The target was 6-carboxy-5,6,7,8-tetrahydropterin synthase from Dadabacteria bacterium.

Target sequence: MLKRKEQVLLTRVFRFSASHRLFIEGLSDEENLAIFDKCANPAGHGHDYSVEVGIRGEIDNETGMIINRVDFEKQAAPIIEELNYKWIDRDIPFFQKNISTVENIGEYLWQKFTEIIPGKLDHIRIWENPKSYFEYSEEKQDG

Starting minibinder sequence: MERFEIWVRDGDEDYYVMDVDGPLKEAMDAKFAVADYLRKVVDDPSDMSVNLYDITDGSEDWEYTIFADEENQ

Predicted starting complex, target first:
Amino acid sequence: MLKRKEQVLLTRVFRFSASHRLFIEGLSDEENLAIFDKCANPAGHGHDYSVEVGIRGEIDNETGMIINRVDFEKQAAPIIEELNYKWIDRDIPFFQKNISTVENIGEYLWQKFTEIIPGKLDHIRIWENPKSYFEYSEEKQDG
Amino acid sequence: MERFEIWVRDGDEDYYVMDVDGPLKEAMDAKFAVADYLRKVVDDPSDMSVNLYDITDGSEDWEYTIFADEENQ
């Protein structure tokens, strides 16, 4: 055996809490409630989000490492803290122009995490509640 | 001192295998040895993975996964 070329998937779960409202700008509150139901309530609603960040790569055969986890934690913290205890569609400039669906939050996080681990980001998986999640990955992005 | 747990997932079932007291390299070597064994003895490992959890600080926020159906030879 020369050396292992297997890809290893490293996952890290982050957690944050935030409020948001699903609405289309330019529509009335009644029109938005018809489209999004309770999610368009002008009072907003909150979630405790879990974000799984998947990182894929070959291991270093001497260290077992795929990435420097300490450096990754330091770079990831501000990405997560930008959303934590925020009203997403009010406080985050991107979401002032884009509906704060779990899909769009996933795409936003994909863009941010790709910058800090280029070429190694496998997926972003987001839970708004214990039962349902959305996954964003390179396959969806490519096509 | 780093501490790790190795588990095997088979579909929806999880099976504890062992603890490994660091460093990461030795835990990763043990993880691969488990994966190598499964690939040799299991007819269809497509729903199986070998998972290594870093439990040094008591959290389970970091996990390394090797899928058992991946060839390494």

All structures and binding outcomes here were computed, and none was measured in an experiment.

Step 1 made the changes R39Y and E63V, and predicted binding strength seemed about level with the starting design, which remained the current lead. Binder Arg39 had formed a salt bridge with target Glu6 while lying near the like charge of target Arg4. Tyrosine made no steady contact, so an attraction and a repulsion may have vanished together. On the binder's fourth strand, Val63 kept the backbone hydrogen bond to target Thr11, a bond that involves neither side chain.

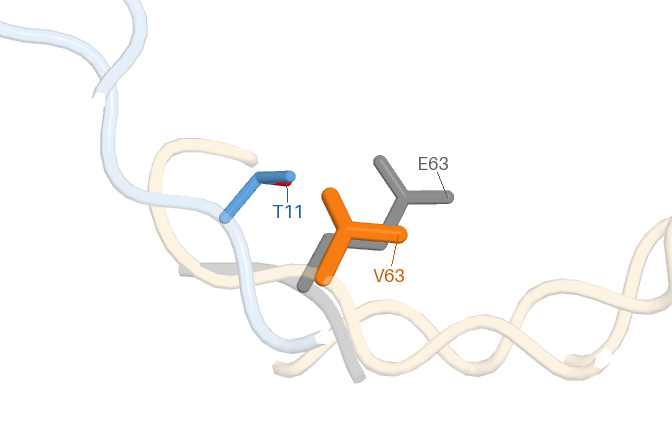
E63V beside target Thr11, with the old side chain in gray, the new one in orange and the target in blue. Here and below, any dashes link polar atoms that lie close in one sampled model; some don't hold up in repeat predictions, and the text doesn't count them.

Step 2 checked K25I and Y64I in silico, and the pair looked like a large downgrade. Binder Lys25 had rested against the target loop from Asn61 to Thr63, and binder Tyr64 had covered target Val8, Leu10 and Ile66. The variant could not be placed reliably on the target. The shorter, branched isoleucine may have fitted either site poorly.

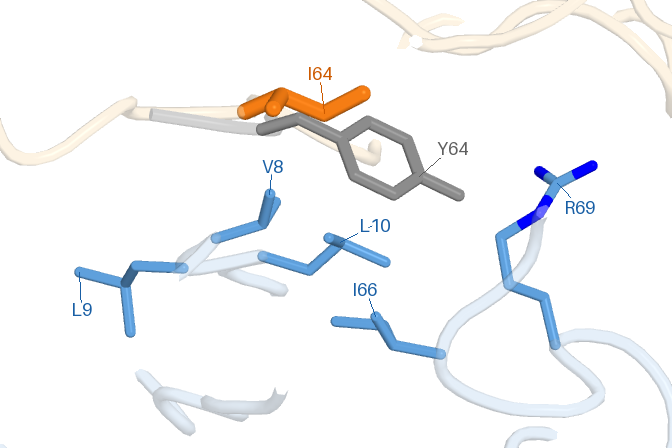
Y64I with target Val8, Leu10, Ile66 and Arg69.

In step 3, the binder bearing D61E and I66F was predicted to engage the target far less tightly than the current lead. Binder Asp61 had formed salt bridges with target Arg12 and Arg15, and binder Ile66 had leaned on target Val8. Both changes kept the general chemistry but added size. Crowding was one possible cause, though no dependable model of the complex emerged to show it.

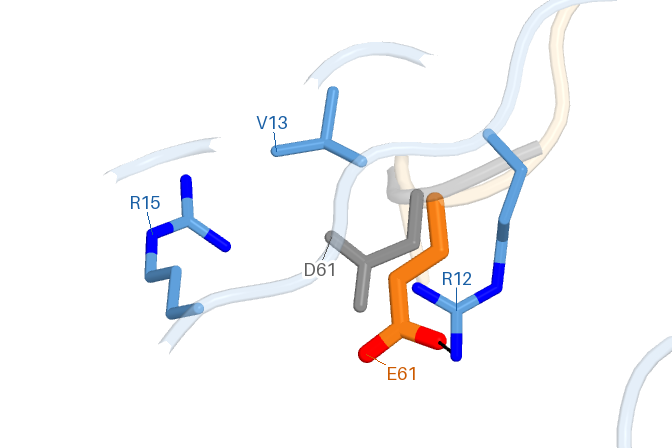
D61E with target Arg12, Val13 and Arg15.

After D36Q and W62E in step 4, the modelled interface was plausibly much less stable, and the binder's position became uncertain. Binder Trp62 had contacted target Leu10, Arg12, Arg69 and Phe72, and had both touched and hydrogen-bonded to target Glu73. Glutamate offered little of that broad surface and could have repelled Glu73. D36Q also removed the charge that paired with target Arg4, so the blame could not be divided.

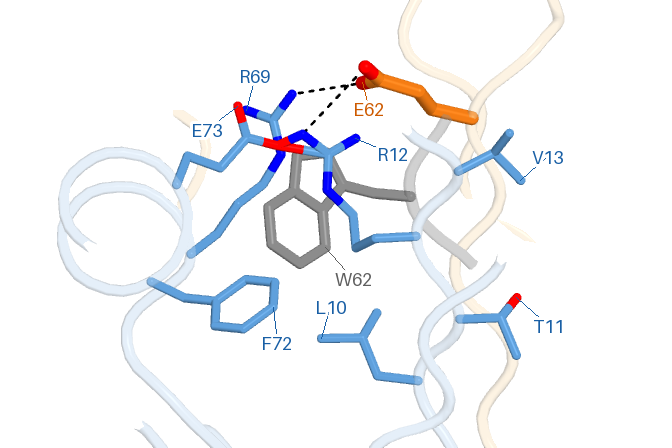
W62E among target Leu10, Arg12, Arg69, Phe72 and Glu73.

Step 5 combined L24A and E70D, and the computed call was far worse. Leu24, on the binder's first helix, had nestled against target Gly64 and Met65, whereas binder Glu70 had only grazed target Glu6 and Gln7. Shrinking the leucine therefore seemed the likelier cause, but there was no trustworthy bound structure to inspect.

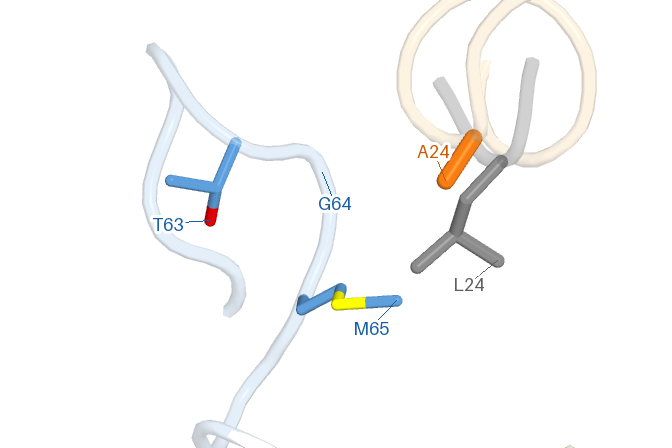
L24A beside target Thr63, Gly64 and Met65.

In models of the complex for step 6, the R39N and I66K variant bound far less favorably than the current lead and found no convincing placement. Lysine put a charge where binder Ile66 had met the nonpolar target Val8. Since losing binder Arg39 had been tolerated in step 1, suspicion fell mainly on I66K, although asparagine at 39 was not cleared.

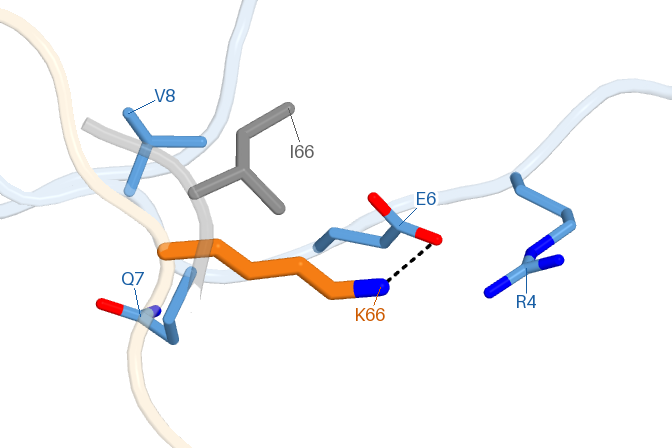
I66K with target Arg4, Glu6, Gln7 and Val8.

Step 7 introduced E63Y and D69N, and predicted binding strength seemed far higher than for the current lead. Binder Tyr63 kept the backbone bond to target Thr11 and also packed against that residue, which neither glutamate nor valine had done. Nearby, binder Asp61 shifted its packing from target Arg12 to Val13. Binder residue 69 had no stable contact before or after, so the aromatic ring was the more plausible source of the gain, though it was not tested alone. Both changes were carried forward.

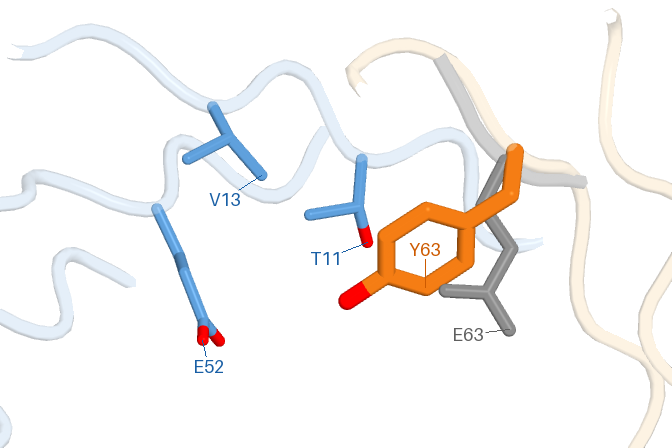
E63Y with target Thr11, Val13 and Glu52.

Checked in silico at step 8, Y64L with N72H looked like a large downgrade. In the current lead, binder Tyr64 spanned target Val8, Leu10 and Ile66 and hydrogen-bonded to target Arg69, but leucine reached only Leu10. Binder residue 72 made no lasting contact in either model. Together with step 2, this suggested that the hydrophobic patch needed the breadth of a ring.

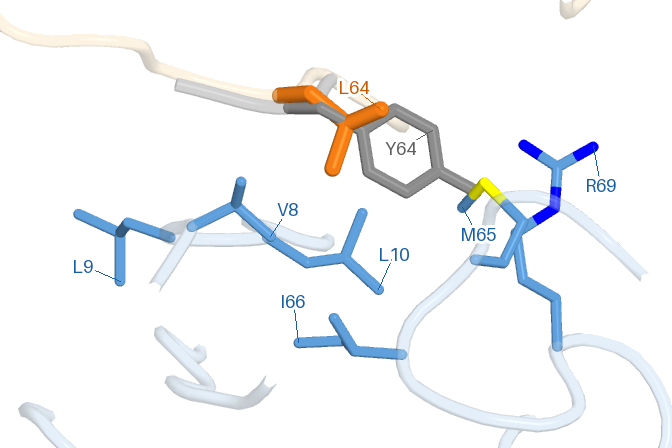
Y64L with target Val8, Leu10, Ile66 and Arg69.

The binder bearing L24N and K25F, in step 9, was expected to engage the target much less tightly than the current lead. Binder Asn24 traded leucine's packing for a hydrogen bond to the backbone of target Gly64. Binder Phe25 only brushed Gly64, giving up lysine's contacts along target Asn61 to Thr63, including the backbone bond. The helix appeared to have lost much of its hold on this loop.

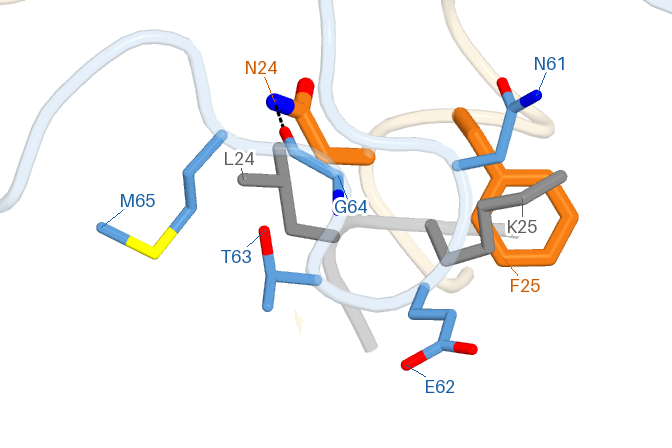
L24N and K25F beside target residues Asn61 to Met65.

With D36G and F67L in step 10, the predicted interface was plausibly far less stable. Binder Gly36 lost the salt bridge to target Arg4, and binder Leu67 lost phenylalanine's contact with target Leu9. Binder Leu24, Met28 and Phe32 also shed some packing, perhaps because glycine loosened their helix. Either change could have driven the loss.

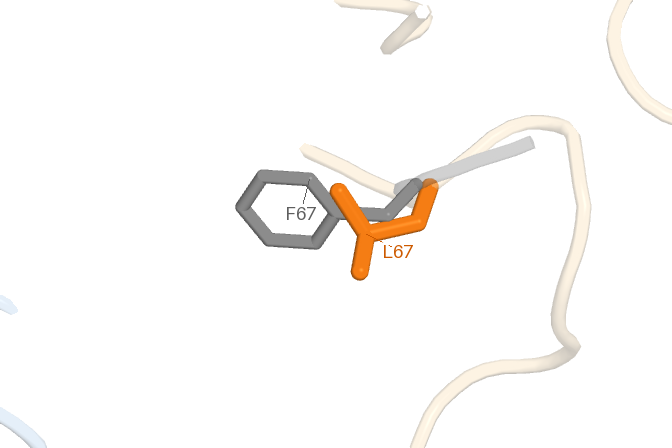
F67L, with the old binder laid onto the new pose and no target residue close enough to be drawn.

For K31L and A33D in step 11, the computed call was better, and both changes joined the current lead. Binder Lys31 had only skimmed target Val8, and neither new side chain touched the target consistently. Elsewhere, binder Met28 gained packing against target Gly64, and binder Glu70 formed a salt bridge with target Arg56. An indirect effect on how the binder sat was possible, but contacts at the changed positions did not explain the gain.

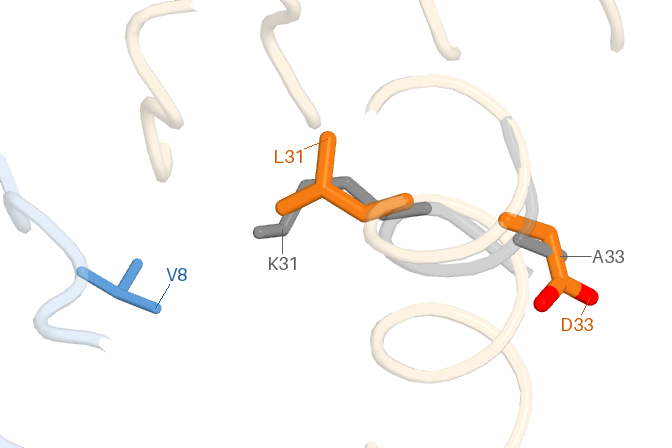
K31L and A33D with target Val8.

In the step 12 models, the D54E and N72R variant bound less favorably than the current lead. Binder Glu54 preserved the salt bridge to target Arg69, but binder Arg72 lost asparagine's contact with target Glu6, and binder Lys25 stopped packing against target Thr63. The longer acid may have fitted less well, though these small differences did not settle the cause.

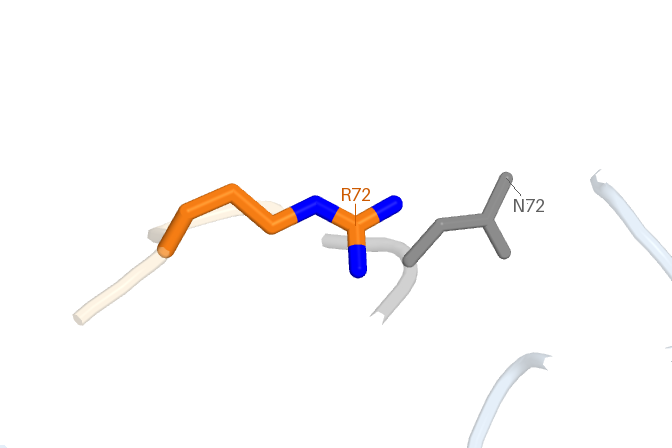
N72R, with the old binder overlaid on the new pose and no target residue near enough to show.

In step 13, the binder bearing L24M and D61S was predicted to engage the target less tightly than the current lead. Binder Met24 still met target Gly64 but no longer Met65. Binder Ser61 kept the backbone bond to target Val13 and touched target Arg12, yet gave up the salt bridges to Arg12 and Arg15. Removing the acid beside those arginines was a reasonable explanation, with methionine possibly contributing.

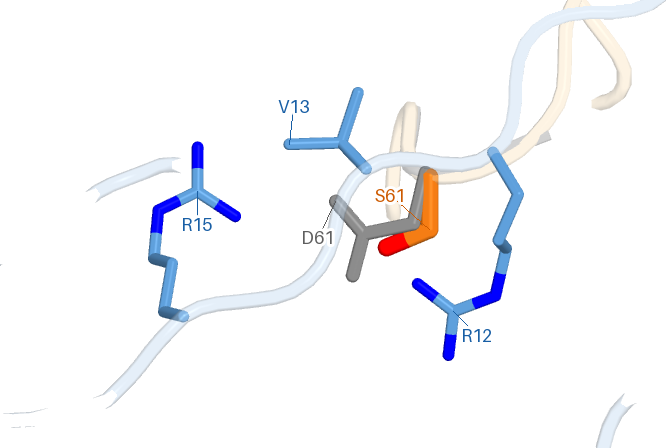
D61S with target Arg12, Val13 and Arg15.

After L24S and D54W in step 14, the modelled interface was plausibly much less stable. Binder Ser24 hardly reached the target, and binder Lys25 and Met28 lost packing along target Glu62 to Gly64. Binder Trp54 lay against target Arg69 but could not pair with its charge. As with alanine and asparagine, a small or short polar residue at 24 accompanied a large loss, though always alongside another change.

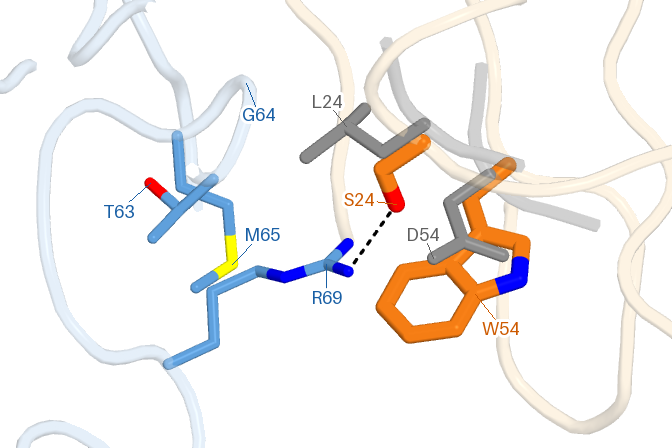
L24S and D54W with target Thr63, Gly64, Met65 and Arg69.

Step 15 made Y63F and Y64F, and the computed call was about the same, so the current lead stood. Binder Phe63 retained both the packing and the backbone bond with target Thr11, and binder Phe64 still covered target Val8, Leu10 and Ile66. The rings seemed to do the work, with little owed to the hydroxyl groups.

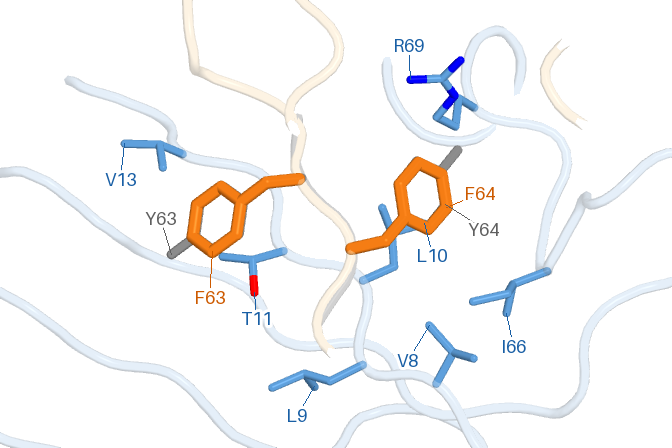
Y63F and Y64F with target Val8, Leu10, Thr11 and Ile66.

In models for step 16, the L24Q and N72K variant bound about as favorably as the current lead and was not carried forward. Binder Gln24 both packed against target Gly64 and hydrogen-bonded to its backbone, suggesting that a polar residue could serve here if long enough. Binder Lys72 lost the contact with target Glu6, and binder Lys25 lost packing with target Glu62 and Thr63, so those contacts did not appear essential.

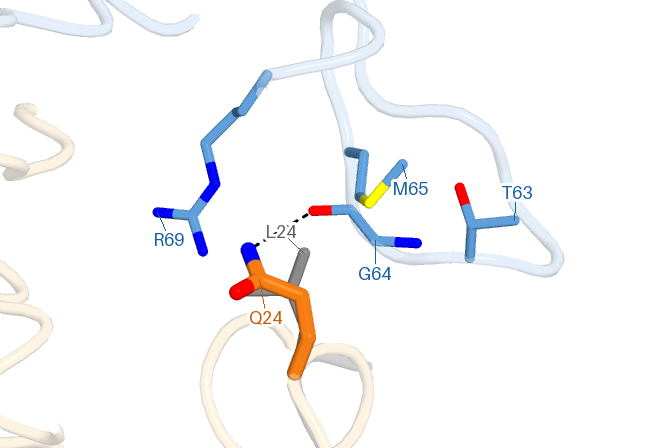
L24Q with target Thr63, Gly64, Met65 and Arg69.

The best design overall came from step 11 and carried K31L, A33D, E63Y and D69N. It was predicted to bind far better than the start, with a confidently modelled interface.

Final sequence: MERFEIWVRDGDEDYYVMDVDGPLKEAMDALFDVADYLRKVVDDPSDMSVNLYDITDGSEDWYYTIFANEENQ

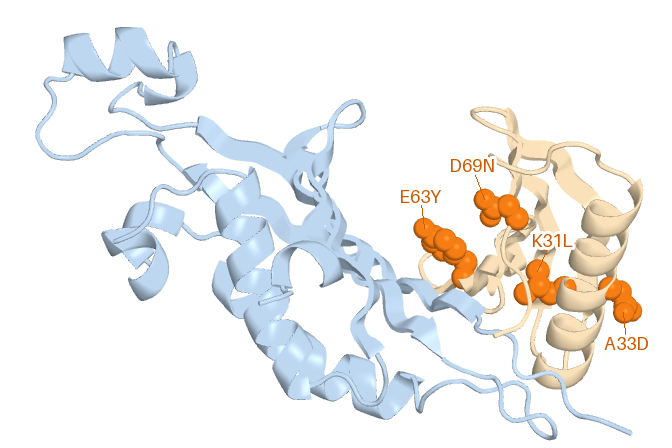
The whole final complex, with the target in pale blue, the binder in pale orange and the side chains that differ from the start as orange spheres.

The predictions favored a binder whose fourth strand and preceding loop paired with the target backbone at Leu9, Thr11 and Val13. Along that strand, they favored Trp62, tyrosine or phenylalanine at 63 and 64, Ile66 and Phe67. On the binder helix, they favored leucine at 24, with glutamine tolerated, and Lys25 and Met28 against the target loop from Ile59 to Met65, with binder Phe32 over target Val8 and Ile59. The best models also kept aspartates at binder positions 36, 54 and 61, facing target Arg4, Arg69, and the Arg12 and Arg15 pair respectively. Binder positions 39 and 72 accepted some variation.

The predictions disfavored variants with short side chains at binder position 24, isoleucine or phenylalanine at 25, aliphatic residues at 64 or 67, an acid at 62, added charge or bulk at 66, or any tested replacement of those aspartates. Because every change came in a pair, each preference for a single position remained an inference.